Side-chain changes in a minibinder against MMS19

The starting design is a helical minibinder of 75 residues that lays its first helix across a largely helical patch of the MMS19 nucleotide excision repair protein from Oxyrrhis marina, with its second helix touching alongside. Nothing here has been measured: the structures and all effects on binding are a model's predictions.

Target sequence: MATIQTMVAWENDCSVQREGGRVLHDLADHYAAAVVDANGNAALMQGLEKHLSDAETVVAILGAIHRLTFHEAARRDFRRRGAVALAADLAREAQTAEVQSSAKRVLRRLVDGPV

Starting design: NRLLVRMLRFFIMVLKKMLAHPEELSESDKRLLRYIIPVVGELLKLYYAIVPKPSEEVKEIKKLWKKYKKEAAKV

Predicted complex (target, then binder):
């Protein structure tokens, strides 16, 4: 998965993370298992943590994370990586309404259902 | 197809960034560059096979890809 490799290699480039997140969001609809197998969860978490101040990038990455949480292996993996705490912080401290709603959608997916 | 165009847009942006300062590329960056060039070629092949009337955006992406492929060969 060249997209994931590029995001990892260019972690400090906000545009790469934002647009890469949008690609992974679209891939998650049909190729969620492939995204997980290629370490897409790690790349998304890294991009999110590196670019917390760029609202558009945060929204793009959270959208990808949200779609991936419908795949149970990905959901478990995001929980293990600390996505619950991060989404909760983003929802609480949101820069925009779009960041807040995106973070809340992810948070709901990660905490709802049997523990 | 939306996904195909989004992927093309993403990779052409990456190629532009990498080739803006080729002297700053690490060896791993150069390997990634060499990997991305044929990936874009395959995506363009799929796009033209599926879409009978290419958009102006994708035509421009193809022109840039040809340019970047030539530049990448020098790196």
């Amino acid at each position: 998965m060249a997209t994931i490799q590029t995001m990892v290699a260019w972690e400090n480039d906000c545009s790469v993370q934002r647009e890469g997140g949008r690609v992974l969001h679209d891939l998650a609809d049909h190729y969620a298992a492939a995204v997980v197998d290629a370490n897409g969860n790690a790349a998304l978490m890294q991009g999110l943590e590196k670019h917390l101040s760029d609202a558009e990038t945060v929204v793009a990455i959270l959208g990808a994370i949200h779609r991936l949480t419908f795949h149970e292996a990905a959901r478990r993996d995001f929980r293990r990586r600390g996505a619950v705490a991060l989404a909760a912080d983003l929802a609480r401290e949101a820069q925009t309404a779009e960041v807040q709603s995106s973070a809340k959608r992810v948070l709901r997916r990660l905490v709802d259902g049997p523990v | 197809n939306r996904l195909l165009v989004r992927m093309l847009r993403f990779f052409i942006m990456v190629l532009k960034k990498m080739l803006a300062h080729p002297e700053e590329l690490s060896e791993s960056d150069k390997r990634l560059l060499r990997y991305i060039i044929p990936v874009v070629g395959e995506l363009l092949k799929l796009y033209y096979a599926i879409v009978p009337k290419p958009s102006e955006e994708v035509k421009e992406i193809k022109k840039l890809w040809k340019k970047y492929k030539k530049e990448a060969a020098k790196v």

Along binder helix 1, Arg2 and Arg6 form salt bridges with target Asp26, and Leu3 rests on target Asp26 and Leu27. Binder Phe10, Phe11, Met13 and Val14 cover the middle of the site. Further along, binder Lys17 pairs with target Asp13 and joins binder Met18 against target Trp10. From helix 2, Leu32 and Tyr35 reach target Thr6 and Ala2, respectively. Each design alters the running best, which is initially the starting design.

1. Binder Tyr35, in helix 2, lies against target Ala2. What is the call on Tyr35Arg: keep, cut, or indifferent? Prediction: Indifferent; modelled binding is about level, and Tyr35 stays. Arginine gives up the Ala2 contact and makes a hydrogen bond to target Gln5, so the new polar interaction may roughly repay the lost packing.

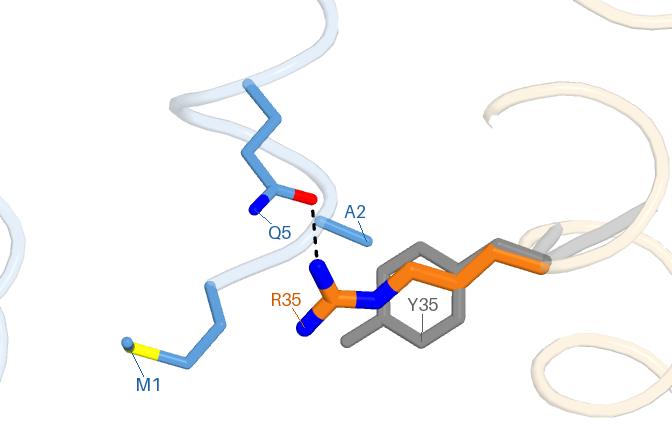
Tyr35Arg beside target Met1, Ala2 and Gln5, with the old side chain in gray, the new one in orange and target residues in blue. Dashes in these pictures mark polar contacts in a single prediction; the text counts only contacts that most of the models share.

2. Binder Met7, in helix 1, only grazes target Val23. Does Met7Gln hurt binding? Prediction: No, it is expected to help greatly, and this design becomes the running best. Gln7 settles against Val23, and binder Tyr35 gains contact with target Gln5. Glutamine may fit better because its carbon stem can meet valine while its amide tolerates water, though these modest differences hardly explain so large a gain.

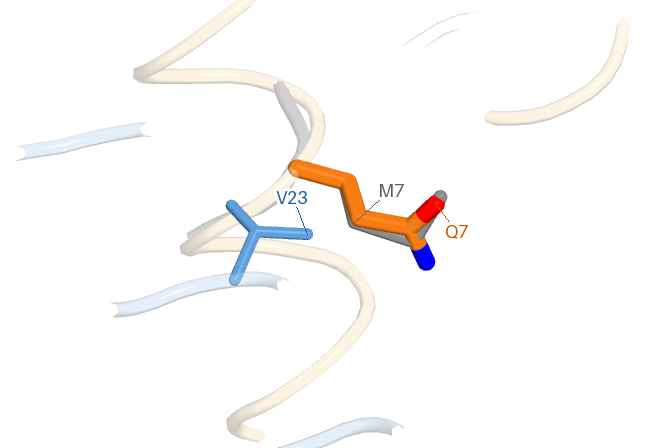
Met7Gln beside target Val23.

3. Binder Lys62, in helix 3, has no lasting contact with the target. How does Lys62Leu fare compared with the running best? Prediction: It fares about equally and is not carried forward. Leucine makes no stable contact either, which probably explains why trading a charge for a hydrophobic group matters little here.

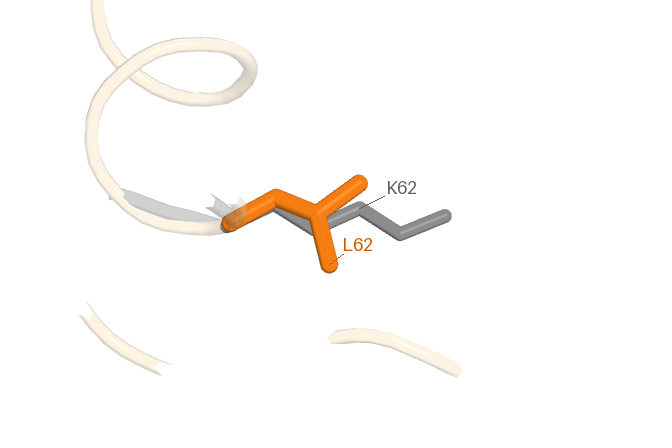
Lys62Leu, with no target residue near enough to draw.

4. Binder Val39, in helix 2, rests on target Ala2. What does Val39Phe do to binding? Prediction: It leaves computed binding essentially unchanged, so Val39 remains. Phenylalanine still meets Ala2. Binder Arg6 adds packing against target Asp26, while binder Gln7 and Tyr35 lose their contacts with target Val23 and Gln5, respectively. The larger ring seems to be accommodated through shifts that roughly cancel.

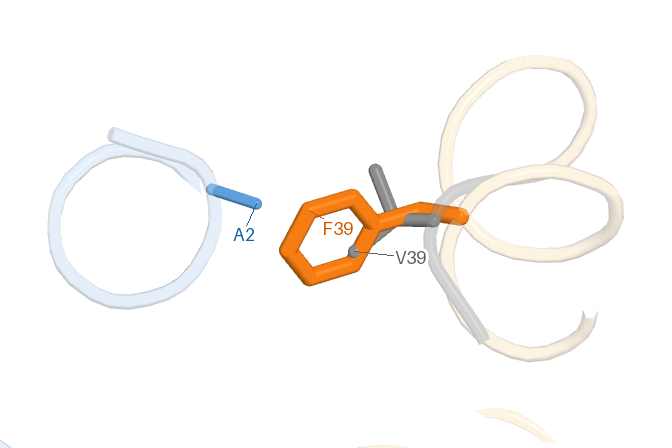
Val39Phe next to target Ala2.

5. Binder Met18, late in helix 1, leans on target Trp10. Would Met18Val disrupt binding? Prediction: Yes, predicted binding is weaker, and Met18 is retained. Valine still touches Trp10, so no lost partner accounts for the result. A short, branched side chain may cover the indole ring less well than flexible methionine, and valine is also less suited to a helix.

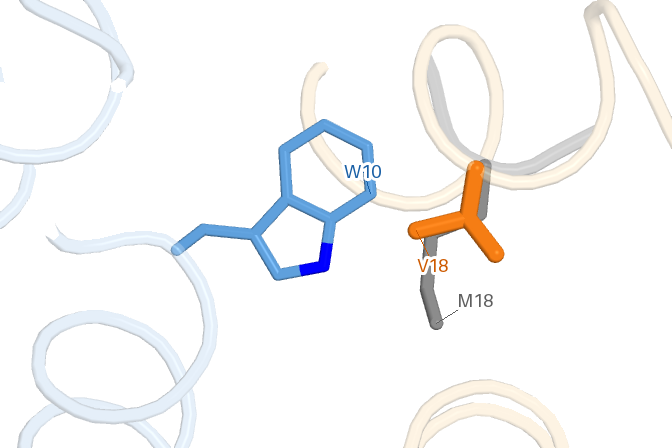
Met18Val next to target Trp10.

6. Binder Met13, in helix 1, spans target Ser15, Val16 and Glu19. Is Met13Leu a gain-of-affinity change? Prediction: No, it reduces modelled affinity and is dropped. Leucine keeps Ser15 and Glu19 but loses Val16, which binder Val14 now touches. Binder Arg6 shifts from target Arg22 and Val23 toward Asp26, and binder Lys17 gains a hydrogen bond to target Ser15. Unbranched methionine probably follows this surface more closely.

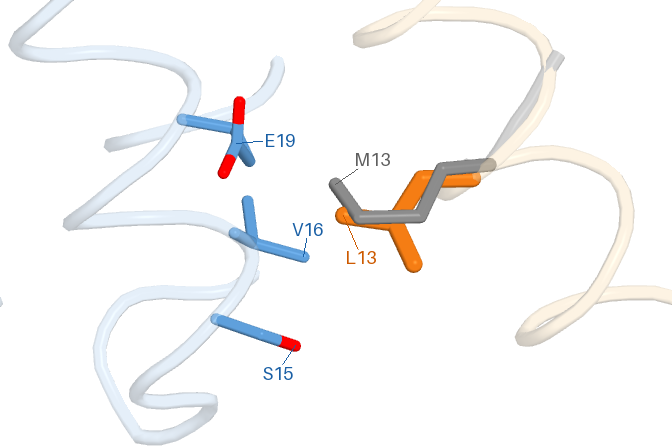
Met13Leu with target Ser15, Val16 and Glu19.

7. Binder Phe11, in helix 1, covers target Ala2 and Thr3. Keep, cut, or indifferent: which applies to Phe11Trp? Prediction: Cut; computed binding worsens sharply. Tryptophan touches the same residues, but binder Asp29 loses its hydrogen bond to target Trp10. Binder Arg6 again moves from target Arg22 and Val23 toward Asp26, and binder Lys17 bonds to target Ser15. The bulkier ring may wedge the binder out of its close fit.

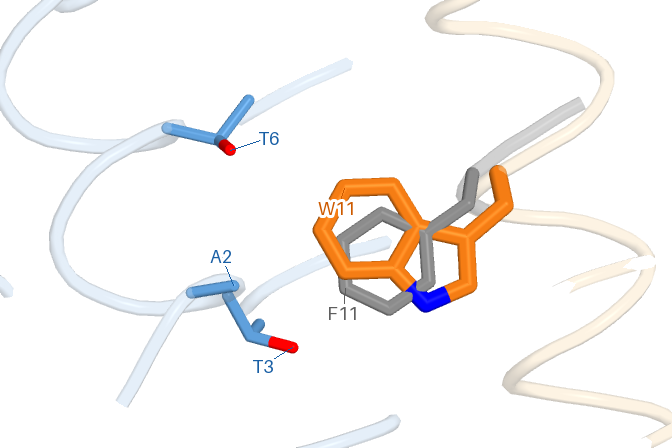
Phe11Trp with target Ala2, Thr3 and Thr6.

8. Binder Glu23 sits in a loop and makes no consistent target contact. Does Glu23Asp hurt binding? Prediction: No, expected binding is essentially the same, and Glu23 stays. Aspartate likewise finds no partner. Shortening a side chain while preserving its charge presumably alters little that the target encounters.

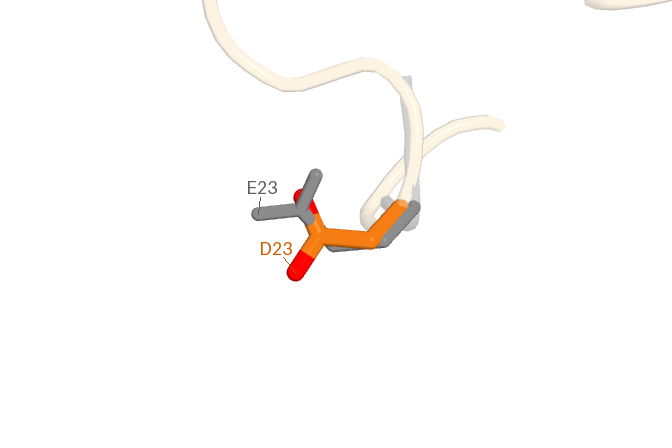
Glu23Asp, with no target residue in drawing range.

9. Binder Lys59, in helix 3, has no regular partner on the target. How does Lys59Glu compare with the running best? Prediction: It fares about the same and is not adopted. Glutamate does not engage the target either, suggesting that this position is too remote for even a charge reversal to register.

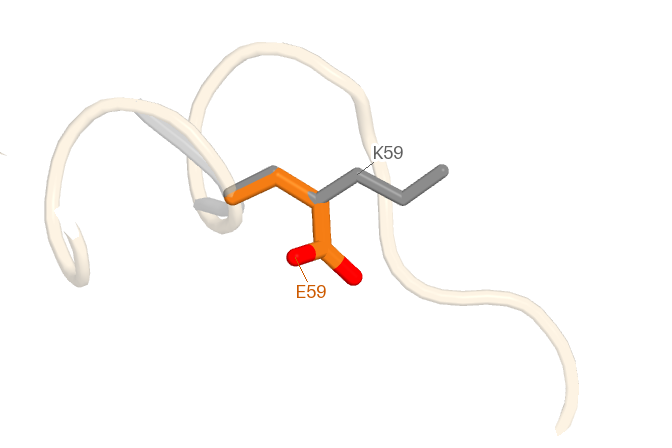
Lys59Glu, with the target too distant to be drawn.

10. Binder Leu32, in helix 2, presses against target Thr6. What effect does Leu32Thr have on binding? Prediction: It severely impairs modelled binding, so Leu32 is retained. Threonine keeps no stable hold on the target, and the hydrogen bond from binder Asp29 to target Trp10 disappears. Leucine's longer hydrophobic side chain probably seats this part of helix 2 and thereby positions its neighbor.

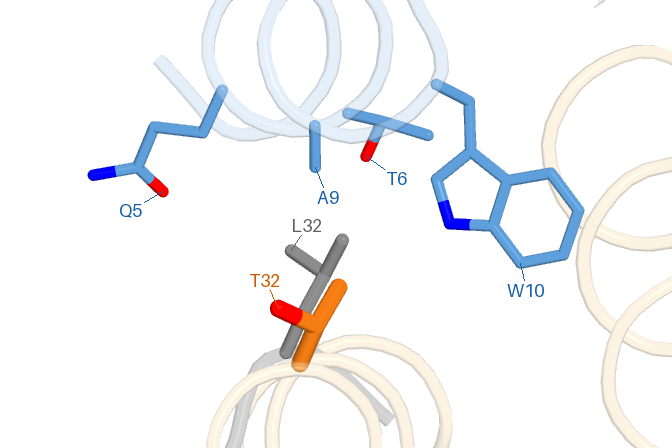
Leu32Thr with target Gln5, Thr6, Ala9 and Trp10.

11. Binder Ile36, in helix 2, just brushes target Thr6. Would Ile36Pro disrupt binding? Prediction: Yes, binding is predicted to suffer badly, and the change is discarded. The binder can no longer be placed reliably on the target, so there are no new contacts to read. Isoleucine may support the packing between the binder's helices, and proline, which lacks a backbone amide hydrogen, could also distort helix 2.

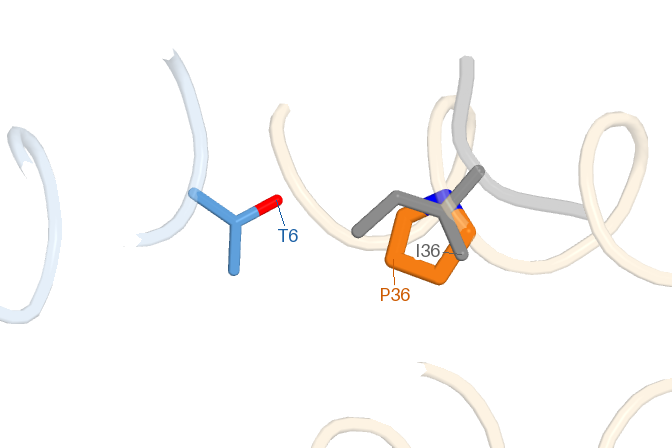
Ile36Pro near target Thr6.

12. Binder Ile36, with its light touch on target Thr6, now gives way to a charged residue. Is Ile36Lys a gain-of-affinity change? Prediction: No, expected affinity falls steeply, and Ile36 stays. Again no dependable bound arrangement emerges. Lysine is comfortable in helices, so helix breaking cannot explain both results. More likely, the position needs a hydrophobic side chain to brace the binding face.

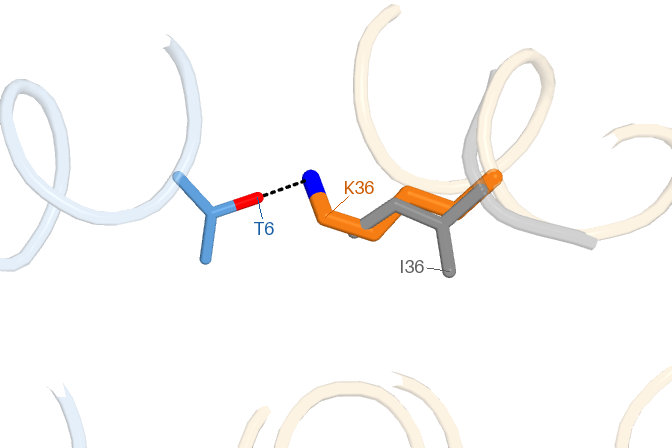
Ile36Lys near target Thr6.

13. Binder Phe10, in helix 1, sits among target Thr3, Thr6, Val16, Glu19, Gly20 and Val23. What is the call on Phe10Ala: keep, cut, or indifferent? Prediction: Cut; computed binding is far worse. The binder's position on the target becomes uncertain. Target Gly20, having no side chain, probably leaves a hollow that a phenyl ring fills and alanine's methyl group cannot.

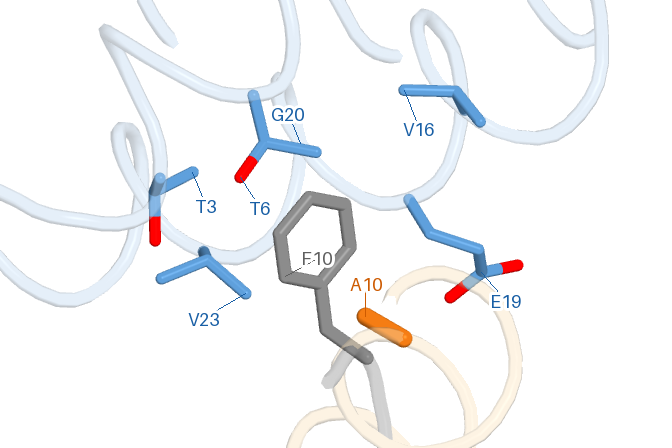
Phe10Ala among target Thr3, Thr6, Val16, Glu19, Gly20 and Val23.

14. Binder Phe11 lays its ring over target Ala2 and Thr3. Does Phe11Thr hurt binding? Prediction: Yes, it greatly hurts predicted binding and is dropped. Threonine has no lasting target contact, and binder Gln7 leaves target Val23, although binder Lys17 gains a hydrogen bond to target Ser15. Taken with Phe11Trp, this suggests a narrow size requirement, with threonine too small and tryptophan too large.

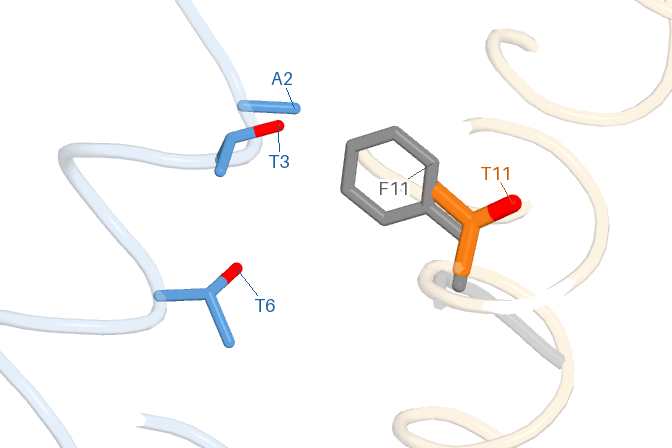
Phe11Thr with target Ala2, Thr3 and Thr6.

15. Binder Leu46, in helix 2, makes no persistent target contact. How does Leu46Glu fare against the running best? Prediction: It fares better and becomes the running best, with Met7Gln still in place. Glutamate has no stable target partner either, so contacts do not explain the gain. An acidic residue might suit the surface of this lysine-rich binder, but that is conjecture.

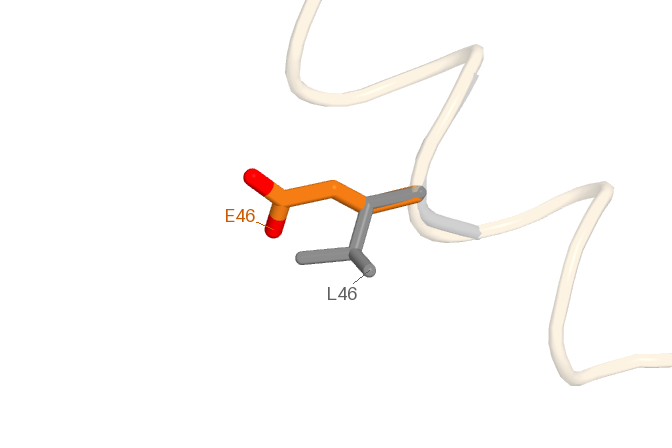
Leu46Glu, with no target residue close enough to show.

16. Binder Arg6, in helix 1, forms a salt bridge with target Asp26 and lies against target Val23 and the like-charged Arg22. What does Arg6Trp do to binding? Prediction: It impairs modelled binding, and Arg6 remains. Tryptophan only skims target Glu19, Val23 and Asp26. Losing the salt bridge and close packing apparently costs more than is gained by removing any repulsion from Arg22.

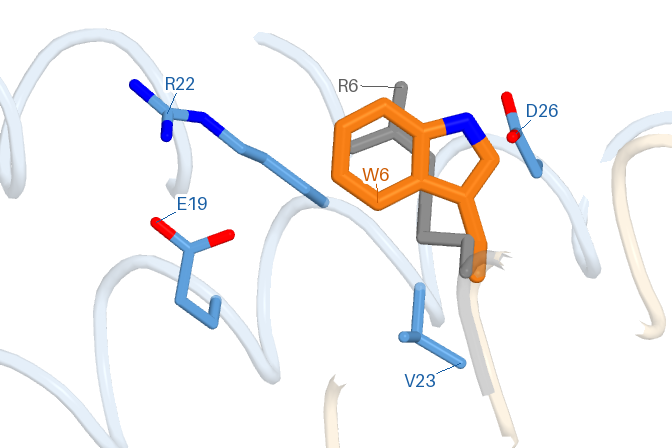
Arg6Trp with target Glu19, Arg22, Val23 and Asp26.

17. Binder Phe10 is surrounded by target Thr3, Thr6, Val16, Glu19, Gly20 and Val23. Would Phe10Trp disrupt binding? Prediction: Yes, computed binding is much poorer, and Phe10 stays. Tryptophan keeps those partners, reaches target Met7 and makes a hydrogen bond to the backbone of target Val16. Binder Arg6 shifts from target Arg22 toward Asp26, and binder Lys17 bonds to target Ser15. These added contacts do not explain the loss. Perhaps a hollow that alanine underfills is crowded by tryptophan.

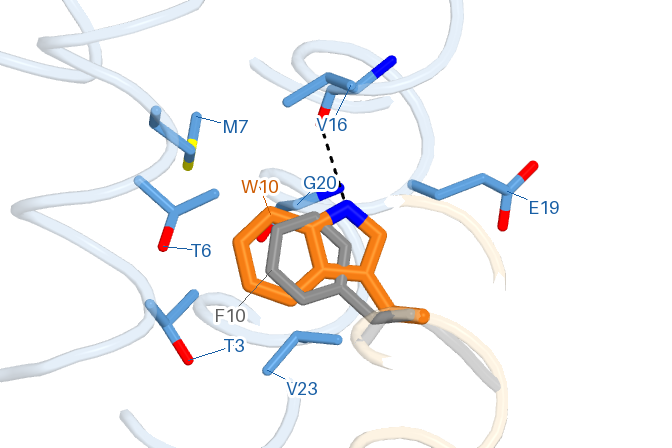
Phe10Trp among target Thr3, Thr6, Met7, Val16, Glu19, Gly20 and Val23.

The best design overall carries Met7Gln and Leu46Glu. It is predicted to bind far better than the starting design, and its interface is modelled with confidence.

Final design: NRLLVRQLRFFIMVLKKMLAHPEELSESDKRLLRYIIPVVGELLKEYYAIVPKPSEEVKEIKKLWKKYKKEAAKV

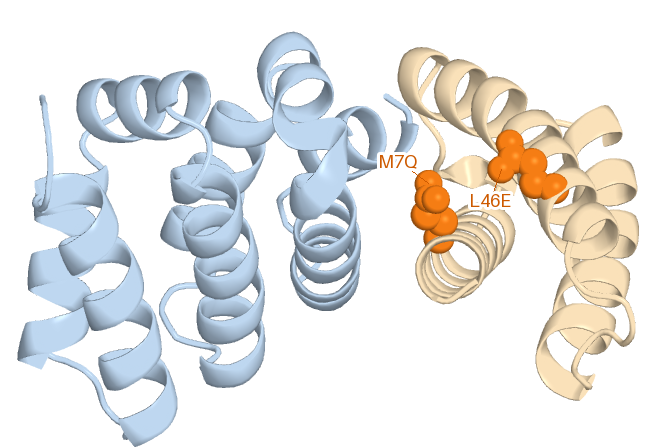
The whole final complex, with the target in pale blue, the binder in pale orange and the side chains changed by Met7Gln and Leu46Glu as orange spheres.

Against this target, the predictions favor a closely fitted hydrophobic center. Binder positions 10 and 11 do best with phenylalanine, one over target Gly20 and its neighbors, the other on target Ala2 and Thr3. Flexible methionine is preferred to the branched replacements tried at binder positions 13 and 18. Helix 2 contributes Leu32 against target Thr6, with hydrophobic Ile36 probably acting as a brace.

Around that center, the predictions favor binder Arg6 paired with target Asp26, binder Gln7 beside target Val23 and, for unclear reasons, binder Glu46. Binder positions 23, 35, 39, 59 and 62 each tolerate the one change tried. The predictions argue against shrinking or enlarging either phenylalanine, shortening Leu32 to a polar residue, putting proline or lysine at position 36, and trading the Arg6 salt bridge for aromatic bulk.